Student: The target is an acylphosphatase from Alphaproteobacteria: MSVRVIVRGHVQGVGFRAWTAATARSYQLSGWVRNRSDGTVEAIFHGDKDDVSAMLEACEDGPLAARVQAIDTETIDSGQIEPGFRQKPTLMTA

The starting antibody Fv, numbered sequentially along each chain: VH: EVQLVESGGGLVQPGGSLRLSCAASGYTFRHYAINWVRQAPGKGLEWVGRILALIDLEQYSGKFKGRFTISADTSKNTAYLQMNSLRAEDTAVYYCARPLGIGRTLMAVWGQGTLVTVSS VL: DIQMTQSPSSLSASVGDRVTITCRSSQSLSESRRGNSFEWYQQKPGKAPKLLIYKISTLQSGVPSRFSGSGSGTDFTLTISSLQPEDFATYYCFQFYGTSGTFGQGTKVEIK

The predicted pose of the binder on its target:
């Protein structure tokens, strides 16, 4: 099961990416997380459906300093997703 | 406004089958789990299971394993509870409920319930 | 599945009394992969349950501040600081652990 999320709100500069990577690893998920230049956080989560569900639930809260306002989620076809979970450079959206 | 409406309850004989419906409105149906909860007359609440259509996730209480199946039709914004091999102890009011957030288990919005009576 | 035991099973109290209801879990919530999935529900006769408290201690919108929740591990408490006539109801704890959820057996609160 693979999902792509866009997390909106006060979600950059609050440790969101580091928190996401640690939490996703604890749920044995593969994928990645990055900031986007539009102020959002983007992630891919790949793994067992129960673990993906747990991760989506965790993202509703985020780290203590975050204020999550919305999460856009879509299922995606599994491309070639490397084992492990990583932080990626900020995506410039222009 | 978010609303859930259960339907499909009624009288059924032991060994019979019944499908309950939970019609949802006022939100993006596939993004939120639908829980089924039942309550026998004069008894406490029992969690039956849930479905999250976004990721095709179904989870069940071990008590109902193999007899009850939860499904959803996202084109109709409706969840279903298929109950088979019904017994007298399955007599209850059946509720559906959804959380406030994606993937959460909390049951913030509830339907009115539908009564299932299993009796000869 | 986990087991949830509420205490007491029923109680009678006067308007203005402080009421405490406890819930004990057979598994520690801190061992759950899903964070703090612990809630309190209120149910009045003939009505659907109503969410009071989620994440152990967070009040749902519209719930009076006389309700509070606390606890950790296996022991959780719902407190009503000054019981009101409209608080006559049955109260349930609920925990989601692993892949399933469980309600406690309920605590009926009666006004003297």
């Amino acid at each position: 099961m693979s999902v792509r999320v866009i997390v909106r709100g006060h979600v950059q500069g609050v440790g969101f990416r580091a928190w996401t990577a640690a939490t996703a690893r604890s749920y044995q998920l593969s994928g990645w997380v990055r900031n986007r230049s539009d102020g959002t956080v983007e992630a891919i989560f790949h793994g067992d459906k129960d673990d993906v569900s747990a991760m989506l639930e965790a993202c509703e809260d985020g780290p203590l300093a975050a204020r999550v306002q919305a999460i856009d989620t879509e299922t995606i076809d599994s491309g070639q997703i490397e084992p492990g979970f990583r932080q990626k450079p900020t995506l410039m959206t222009a | 406004e978010v609303q859930l409406v259960e339907s499909g309850g009624g009288l059924v004989q032991p060994g019979g089958s019944l499908r309950l419906s939970c019609a949802a409105s006022g939100y993006t149906f596939r993004h939120y789990a639908i829980n089924w909860v039942r309550q026998a007359p004069g008894k406490g609440l029992e969690w039956v299971g849930r479905i999250l259509a976004l990721i095709d996730l179904e989870q069940y209480s071990g008590k109902f394993k193999g007899r009850f199946t939860i499904s959803a039709d996202t084109s109709k914004n409706t969840a279903y509870l298929q109950m088979n091999s019904l017994r007298a102890e399955d007599t209850a009011v059946y509720y559906c409920a959804r959380p406030l957030g994606i993937g959460r288990t909390l049951m913030a919005v509830w339907g009115q319930g539908t009564l299932v009576t299993v009796s000869s | 599945d986990i087991q949830m035991t509420q205490s007491p099973s029923s109680l009678s109290a006067s308007v203005g009394d402080r009421v405490t209801i406890t819930c004990r879990s057979s598994q520690s919530l801190s061992e759950s992969r899903r964070g703090n999935s612990f809630e309190w529900y209120q149910q009045k006769p003939g009505k659907a349950p109503k969410l009071l408290i989620y994440k152990i201690s967070t009040l749902q919108s519209g719930v009076p501040s006389r309700f509070s929740g606390s606890g950790s591990g296996t022991d959780f408490t719902l407190t009503i600081s000054s019981l009101q006539p409209e608080d006559f109801a049955t109260y349930y704890c609920f925990q989601f652990y692993g892949t399933s959820g469980t309600f406690g057996q309920g605590t009926k609160v009666e006004i003297k």

Tutor: All the structures and outcomes here are computed predictions about the interface, not measurements.

Student: Is the heavy Asp56 to Val candidate predicted to bind less well than the starting baseline?

Tutor: Yes, far less well. The backbone of this CDR-H2 aspartate hydrogen-bonds to target Lys49, and with valine the antibody cannot be placed reliably. Valine could offer the same backbone bond, so that contact alone doesn't explain the drop.

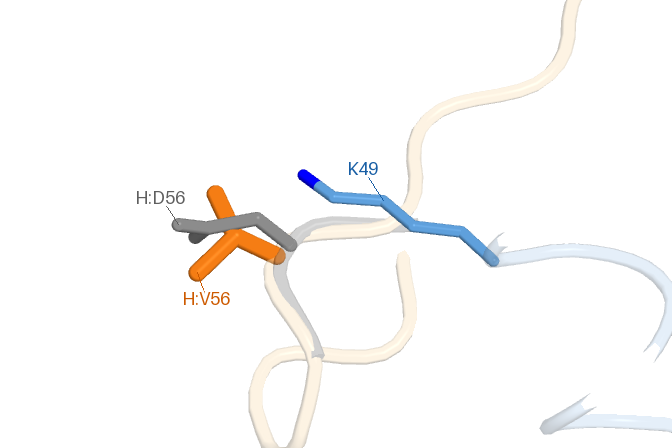
Heavy Asp56 to Val near target Lys49, with the old side chain gray, the new one orange and the target blue. In every panel, a dashed line is a polar contact in that particular model; the text counts only contacts that most of the models share.

Student: Do heavy Gln59 to Tyr and light Arg34 to Tyr make predicted binding less effective?

Tutor: Yes, much less. Heavy Gln59 hydrogen-bonds to target Asp50, while light Arg34, in CDR-L1, only grazes target Tyr27, Asp50, Ala54 and Glu57. No dependable complex emerges, and neither substitution can be singled out.

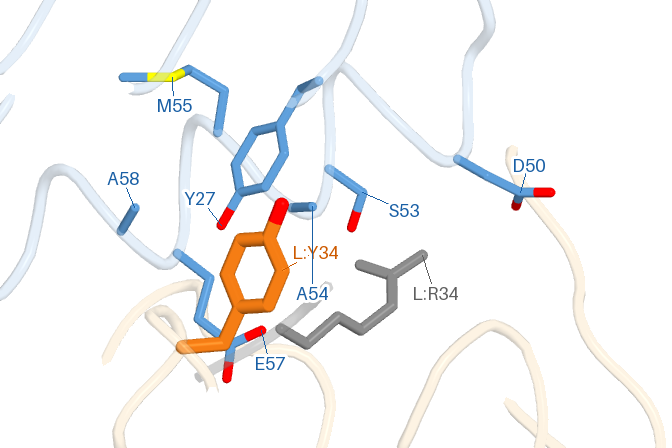
Light Arg34 to Tyr, overlaid on the earlier pose, near target Tyr27, Ser53, Ala54 and Glu57.

Student: Should I expect light Lys55 to Thr to leave binding intact, or change it?

Tutor: Expect a large change for the worse. This CDR-L2 lysine forms a salt bridge with target Asp61. Threonine is short and neutral, and the docking becomes uncertain, suggesting that the charge pair matters.

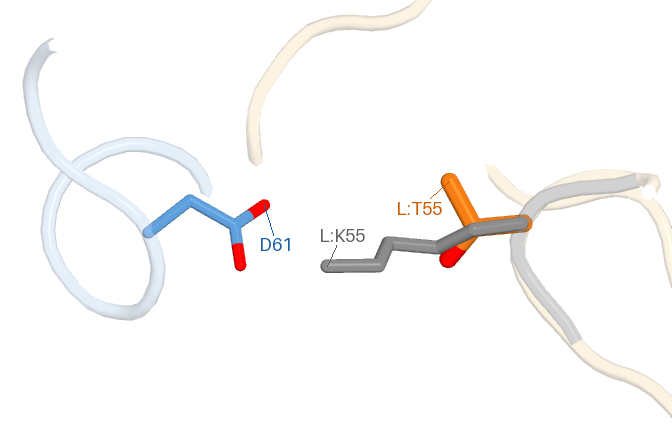
Light Lys55 to Thr, overlaid on the earlier pose, beside target Asp61.

Student: With heavy Leu54 to Phe and light Ser37 to Asn, is modelled binding weaker than the baseline's?

Tutor: Yes, weaker. Heavy Leu54 rests against Thr73 on a target strand, and light Ser37 just brushes target Glu57. Both replacements are larger, but without a trustworthy pose the cause is unclear.

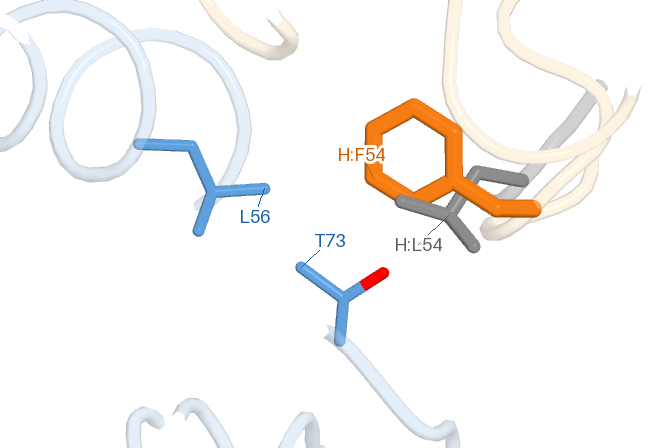
Heavy Leu54 to Phe near target Leu56 and Thr73.

Student: Do heavy Arg104 to Leu and light Lys55 to Phe reduce predicted binding?

Tutor: Yes, greatly, leaving no reliable pose. Heavy Arg104, in CDR-H3, lies against target Glu57 and, like light Lys55, forms a salt bridge with target Asp61. Hydrophobic replacements probably leave this acidic patch without charge partners.

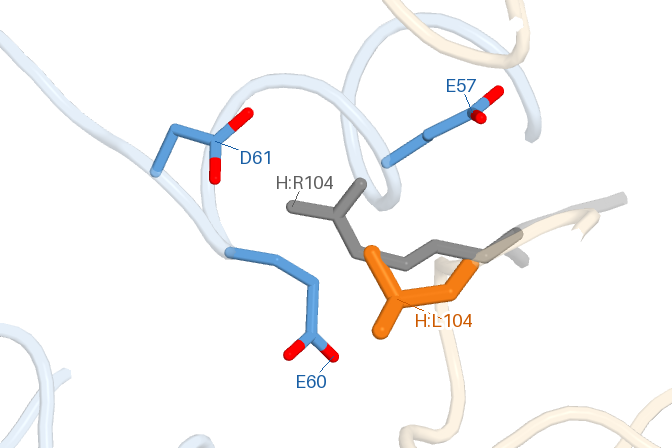
Heavy Arg104 to Leu, overlaid on the earlier pose, near target Glu57, Glu60 and Asp61.

Student: Should I expect heavy Leu54 to Ser, heavy Ile102 to His and light Arg33 to Asn to change binding?

Tutor: Yes, predicted binding is far worse. In the baseline, heavy Leu54 contacts target Thr73, and heavy Ile102 sits against target Leu56 with its backbone bonded to Glu60. Light Arg33 makes a salt bridge to target Asp51 and a backbone hydrogen bond to Tyr27. Losing both hydrophobic bulk and charge may be responsible, but the pose is too uncertain to tell.

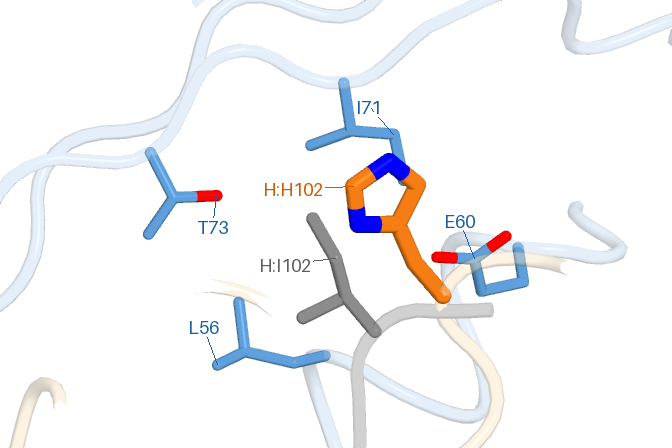
Heavy Ile102 to His, overlaid on the earlier pose, near target Leu56, Glu60, Ile71 and Thr73.

Student: Is light Arg33 to Phe predicted to bind less well than the baseline?

Tutor: Yes, far less well, with no dependable placement. Phenylalanine cannot replace arginine's salt bridge to target Asp51, so this lone substitution suggests that the charge helps anchor CDR-L1.

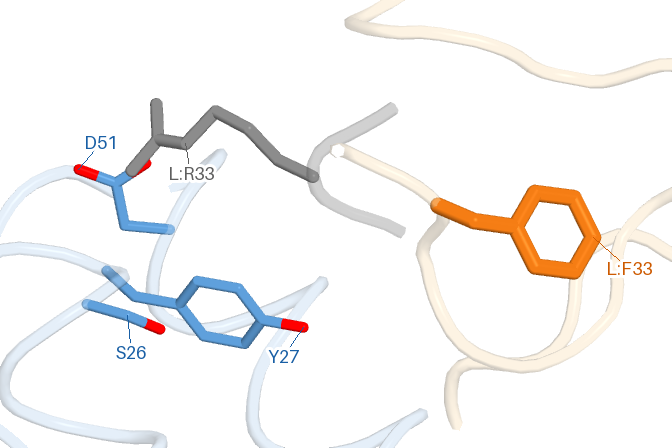
Light Arg33 to Phe, overlaid on the earlier pose, near target Ser26, Tyr27 and Asp51.

Student: Do heavy Leu54 to Ile and heavy Ile102 to Tyr make the modelled binder less effective?

Tutor: Yes, less effective. The original side chains nestle against target Thr73 and Leu56, respectively. Shifting a branch and adding a ring might spoil that fit, though the candidate's docking is too doubtful to show it.

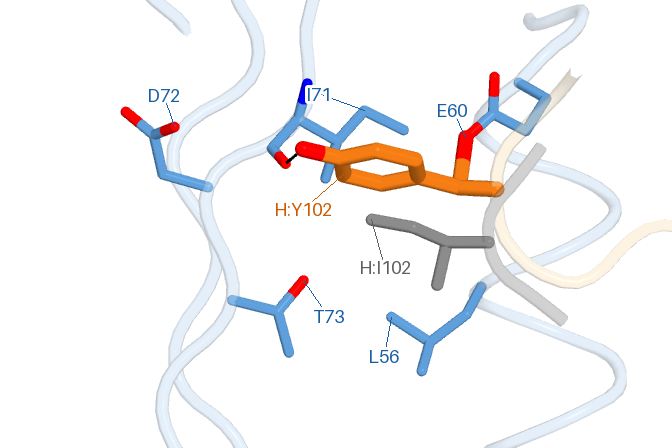
Heavy Ile102 to Tyr near target Leu56, Glu60, Ile71 and Thr73.

Student: Should I expect heavy Gly103 to Ala and light Gly98 to Asp to leave binding intact?

Tutor: Expect a change for the better, and this becomes the baseline. Heavy Gly103 only skims target Ser53 and Glu57, whereas alanine settles against Leu56 and Glu57 on the target helix. Heavy Ile102 also gains contact with target Ile71. Light position 98, in CDR-L3, has no lasting target contact either way. The methyl plausibly fills a small gap, but the pair shares the credit.

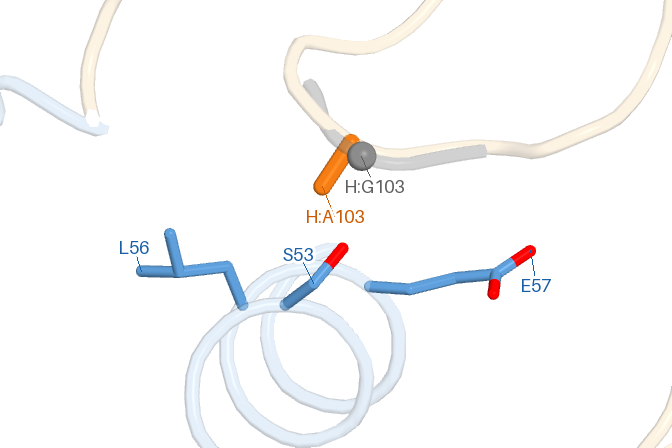
Heavy Gly103 to Ala near target Ser53, Leu56 and Glu57.

Student: With heavy Gly101 to Lys and light Arg33 to Phe, is predicted binding weaker than this baseline's?

Tutor: Yes, weaker. Heavy Lys101 lies against target Glu60, which glycine hardly reaches. But light Phe33 gives up the salt bridge to target Asp51 and merely grazes Tyr27, while heavy Ala103 loses target Leu56. Those losses seem to outweigh the gain.

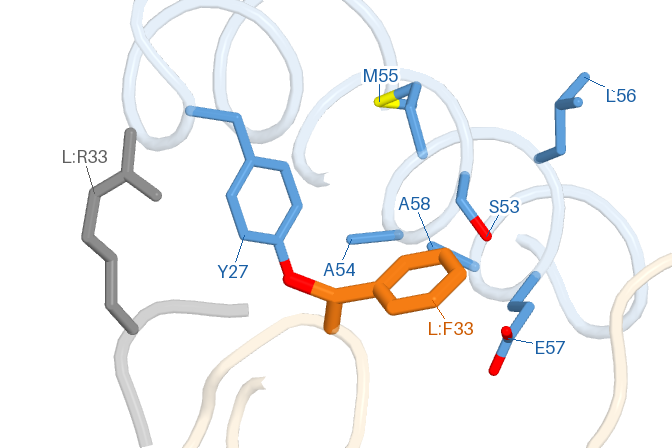
Light Arg33 to Phe, with the old binder overlaid on the new pose, near target Tyr27, Ala54 and Glu57.

Student: Does heavy Ile34 to Met make predicted binding less effective?

Tutor: No, it is about equally effective, and the baseline stays. Neither side chain at this CDR-H1 position consistently touches the target. A salt bridge appears between light Arg34 and target Asp48, without evident benefit.

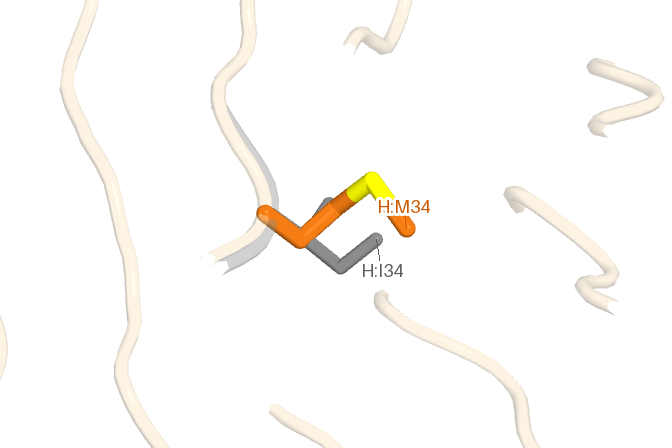
Heavy Ile34 to Met, with no target residue close enough to draw.

Student: Should I expect light Arg34 to Asn to preserve binding or change it?

Tutor: Change it, for the worse, in the prediction. In this baseline the arginine leans on target Ala54, whereas asparagine only brushes Glu57. A short polar side chain probably covers this helix face poorly.

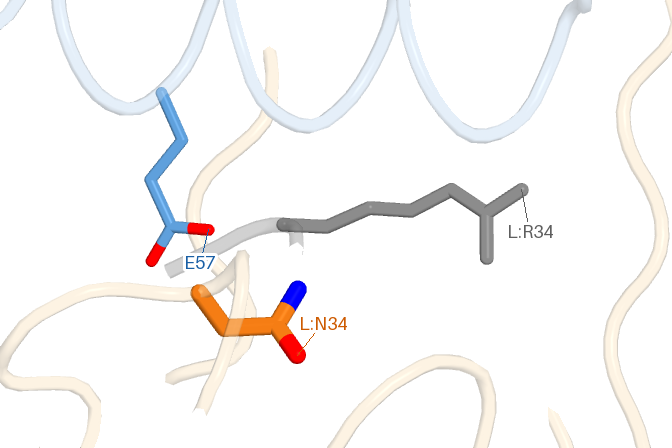
Light Arg34 to Asn, with the old binder overlaid on the new pose, near target Glu57.

Student: Is the candidate with heavy Leu54 to Phe and heavy Gly101 to Leu predicted to bind less well?

Tutor: Yes, less well. Heavy Phe54 keeps the contact with target Thr73 and adds a backbone hydrogen bond to Thr75. Heavy Leu101 now presses on target Glu60, which also gains a salt bridge and a backbone bond from heavy Arg104. These gains don't explain the decline; extra contacts need not mean a better design.

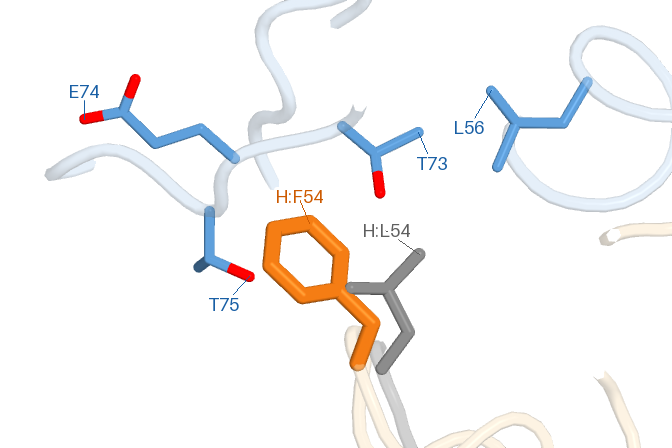
Heavy Leu54 to Phe near target Leu56, Thr73, Glu74 and Thr75.

Student: Do light Arg33 to Gln and light Ser37 to Arg weaken modelled binding?

Tutor: Yes, severely. Light Arg37 turns a glancing contact with target Glu57 into packing and a salt bridge, and heavy Ile102 gains contact with target Glu60. However, light Gln33 loses the bridge to target Asp51, only skimming Ser26 and Tyr27. A charge pair elsewhere apparently cannot compensate.

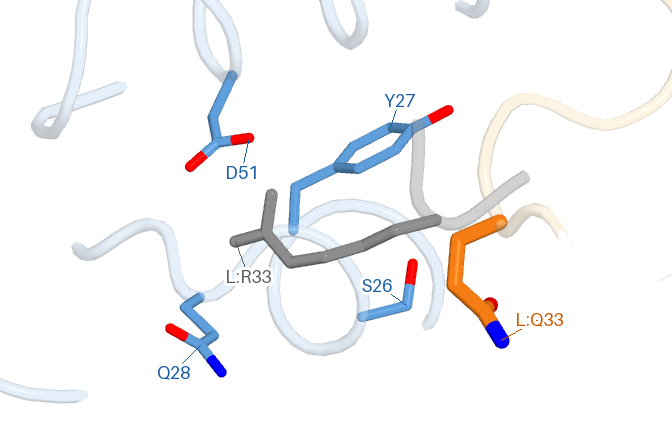
Light Arg33 to Gln near target Ser26, Tyr27, Gln28 and Asp51.

Student: Should I expect light Arg34 to Val with light Ser37 to Arg to leave binding intact?

Tutor: Yes, predicted binding is about the same, so the baseline stands. Valine keeps the packing against target Ala54, light Arg37 again pairs with target Glu57, and light Arg33 gains a hydrogen bond to the backbone of target Asp50. This suggests that light 34 needs packing more than charge, and that the previous candidate suffers mainly from losing light Arg33.

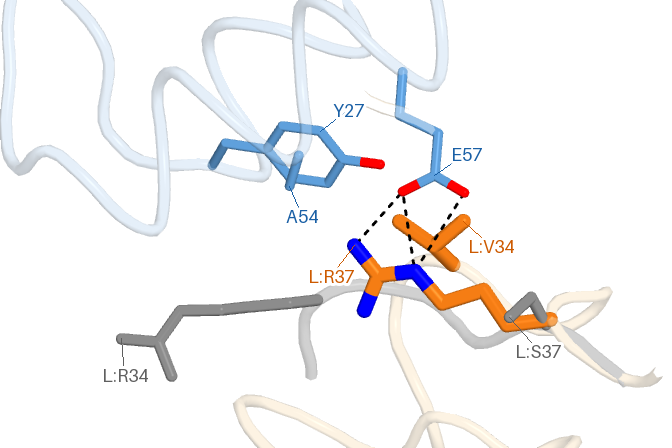
Light Arg34 to Val and Ser37 to Arg, with the old binder overlaid on the new pose, near target Tyr27, Ala54 and Glu57.

Student: Is heavy Leu106 to Asn predicted to bind less well than the baseline?

Tutor: No, it binds better in the model and becomes the baseline. Neither residue holds a target contact, so the effect is probably indirect, perhaps through the shape of CDR-H3. Hydrogen bonds appear from heavy Thr105 to target Glu57 and from light Asn36 to target Asp61, while heavy Leu57 loses contact with target Asp50.

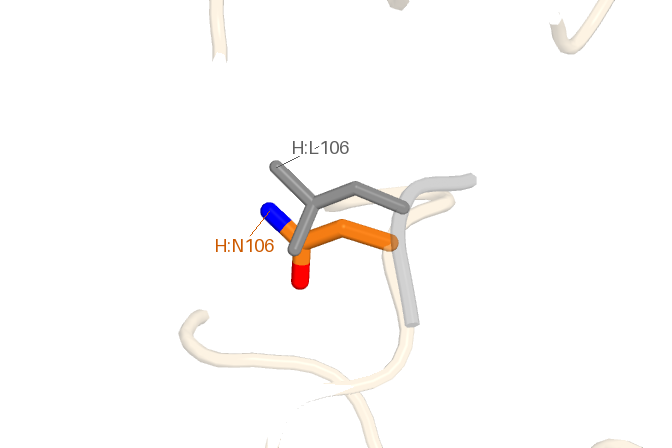
Heavy Leu106 to Asn, with no target residue close enough to draw.

Student: Do heavy Phe29 to Leu, light Glu31 to His and light Arg34 to Tyr make predicted binding less effective?

Tutor: No, more effective, and all three join the baseline. Only light 34 steadily touches the target. Tyrosine gives up arginine's salt bridge to target Glu57 but keeps its hydrogen bond to Ser53, and extends its packing from Ala54 to Ser53 and Glu57. A ring with a hydroxyl plausibly suits this partly polar surface, though it also appears in an earlier, much poorer candidate and is never tried alone.

Elsewhere, heavy Arg30 gains a hydrogen bond to target Thr75, heavy Ile55 meets target Lys49, and heavy Ile102 trades packing on target Thr73 for Glu60. Hydrogen bonds from heavy Arg50 to target Ser53 and heavy Thr105 to target Glu57 disappear.

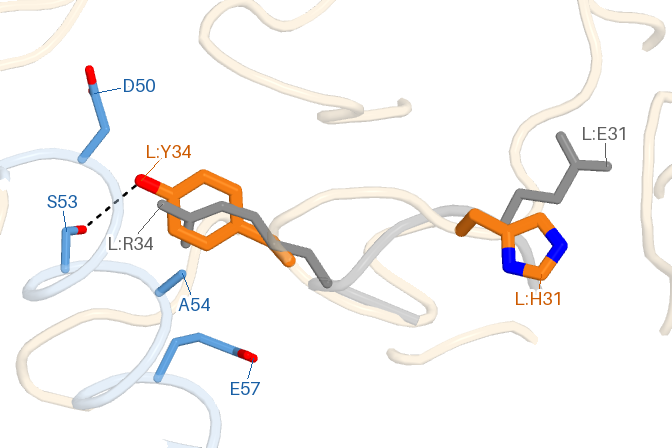
Light Arg34 to Tyr and Glu31 to His, with target Asp50, Ser53, Ala54 and Glu57.

Student: Should I expect heavy Gln59 to Lys and heavy Ile102 to His to change binding?

Tutor: Yes, expect it to be far worse. Heavy Lys59 replaces a hydrogen bond to target Asp50 with a salt bridge, and heavy Ile55 swaps packing against target Lys49 for a backbone bond. Heavy His102 keeps its backbone bond to target Glu60 but loses the packing against Glu60 and Ile71. That lost fit is a plausible cause, although the lysine may contribute.

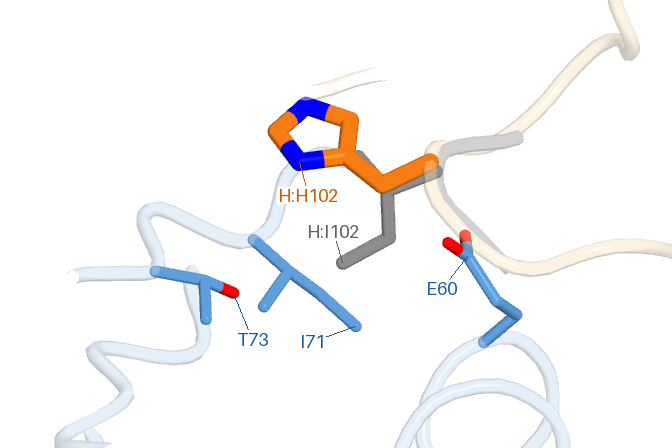
Heavy Ile102 to His near target Glu60, Ile71 and Thr73.

Student: Which design comes out best overall?

Tutor: The one carrying heavy Phe29 to Leu, Gly103 to Ala and Leu106 to Asn, with light Glu31 to His, Arg34 to Tyr and Gly98 to Asp. Its interface is confidently modelled, and it is predicted to bind far better than the start.

Its sequence is: VH: EVQLVESGGGLVQPGGSLRLSCAASGYTLRHYAINWVRQAPGKGLEWVGRILALIDLEQYSGKFKGRFTISADTSKNTAYLQMNSLRAEDTAVYYCARPLGIARTNMAVWGQGTLVTVSS VL: DIQMTQSPSSLSASVGDRVTITCRSSQSLSHSRYGNSFEWYQQKPGKAPKLLIYKISTLQSGVPSRFSGSGSGTDFTLTISSLQPEDFATYYCFQFYDTSGTFGQGTKVEIK

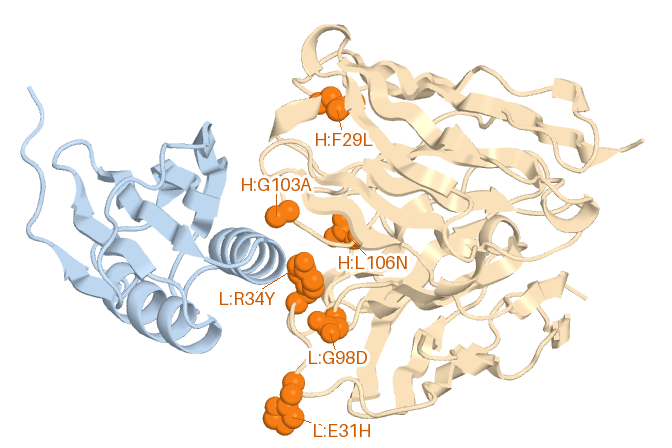
The final complex, with the target pale blue, the binder pale orange and side chains that differ from the start as orange spheres.

Student: What does this target want from a binder?

Tutor: The predictions favor positive charges along its acidic helix: light Arg33 for target Asp51, light Lys55 for target Asp61, and heavy Arg104 for target Glu57 and Asp61. Between these, they favor close packing, with a small alanine at heavy 103 against target Leu56, and tyrosine at light 34 over target Ser53 and Ala54, where arginine and valine also pack.

Toward the target's strands, the favored design keeps aliphatic side chains: heavy Leu54 at Thr73, heavy Ile55 at Met1 and heavy Ile102 at Ile71. Heavy Asp56 and Gln59 supply hydrogen bonds to target Lys49 and Asp50. Asparagine is favored at heavy 106, despite making no direct contact.

The predictions discourage neutralizing those positive anchors, or putting valine at heavy 56 or asparagine at light 34. Rings at heavy 54 or 102 and long side chains at heavy 101 also fare poorly, though only ever tried in combinations. Avoid trading an established anchor or a snug fit for a new salt bridge.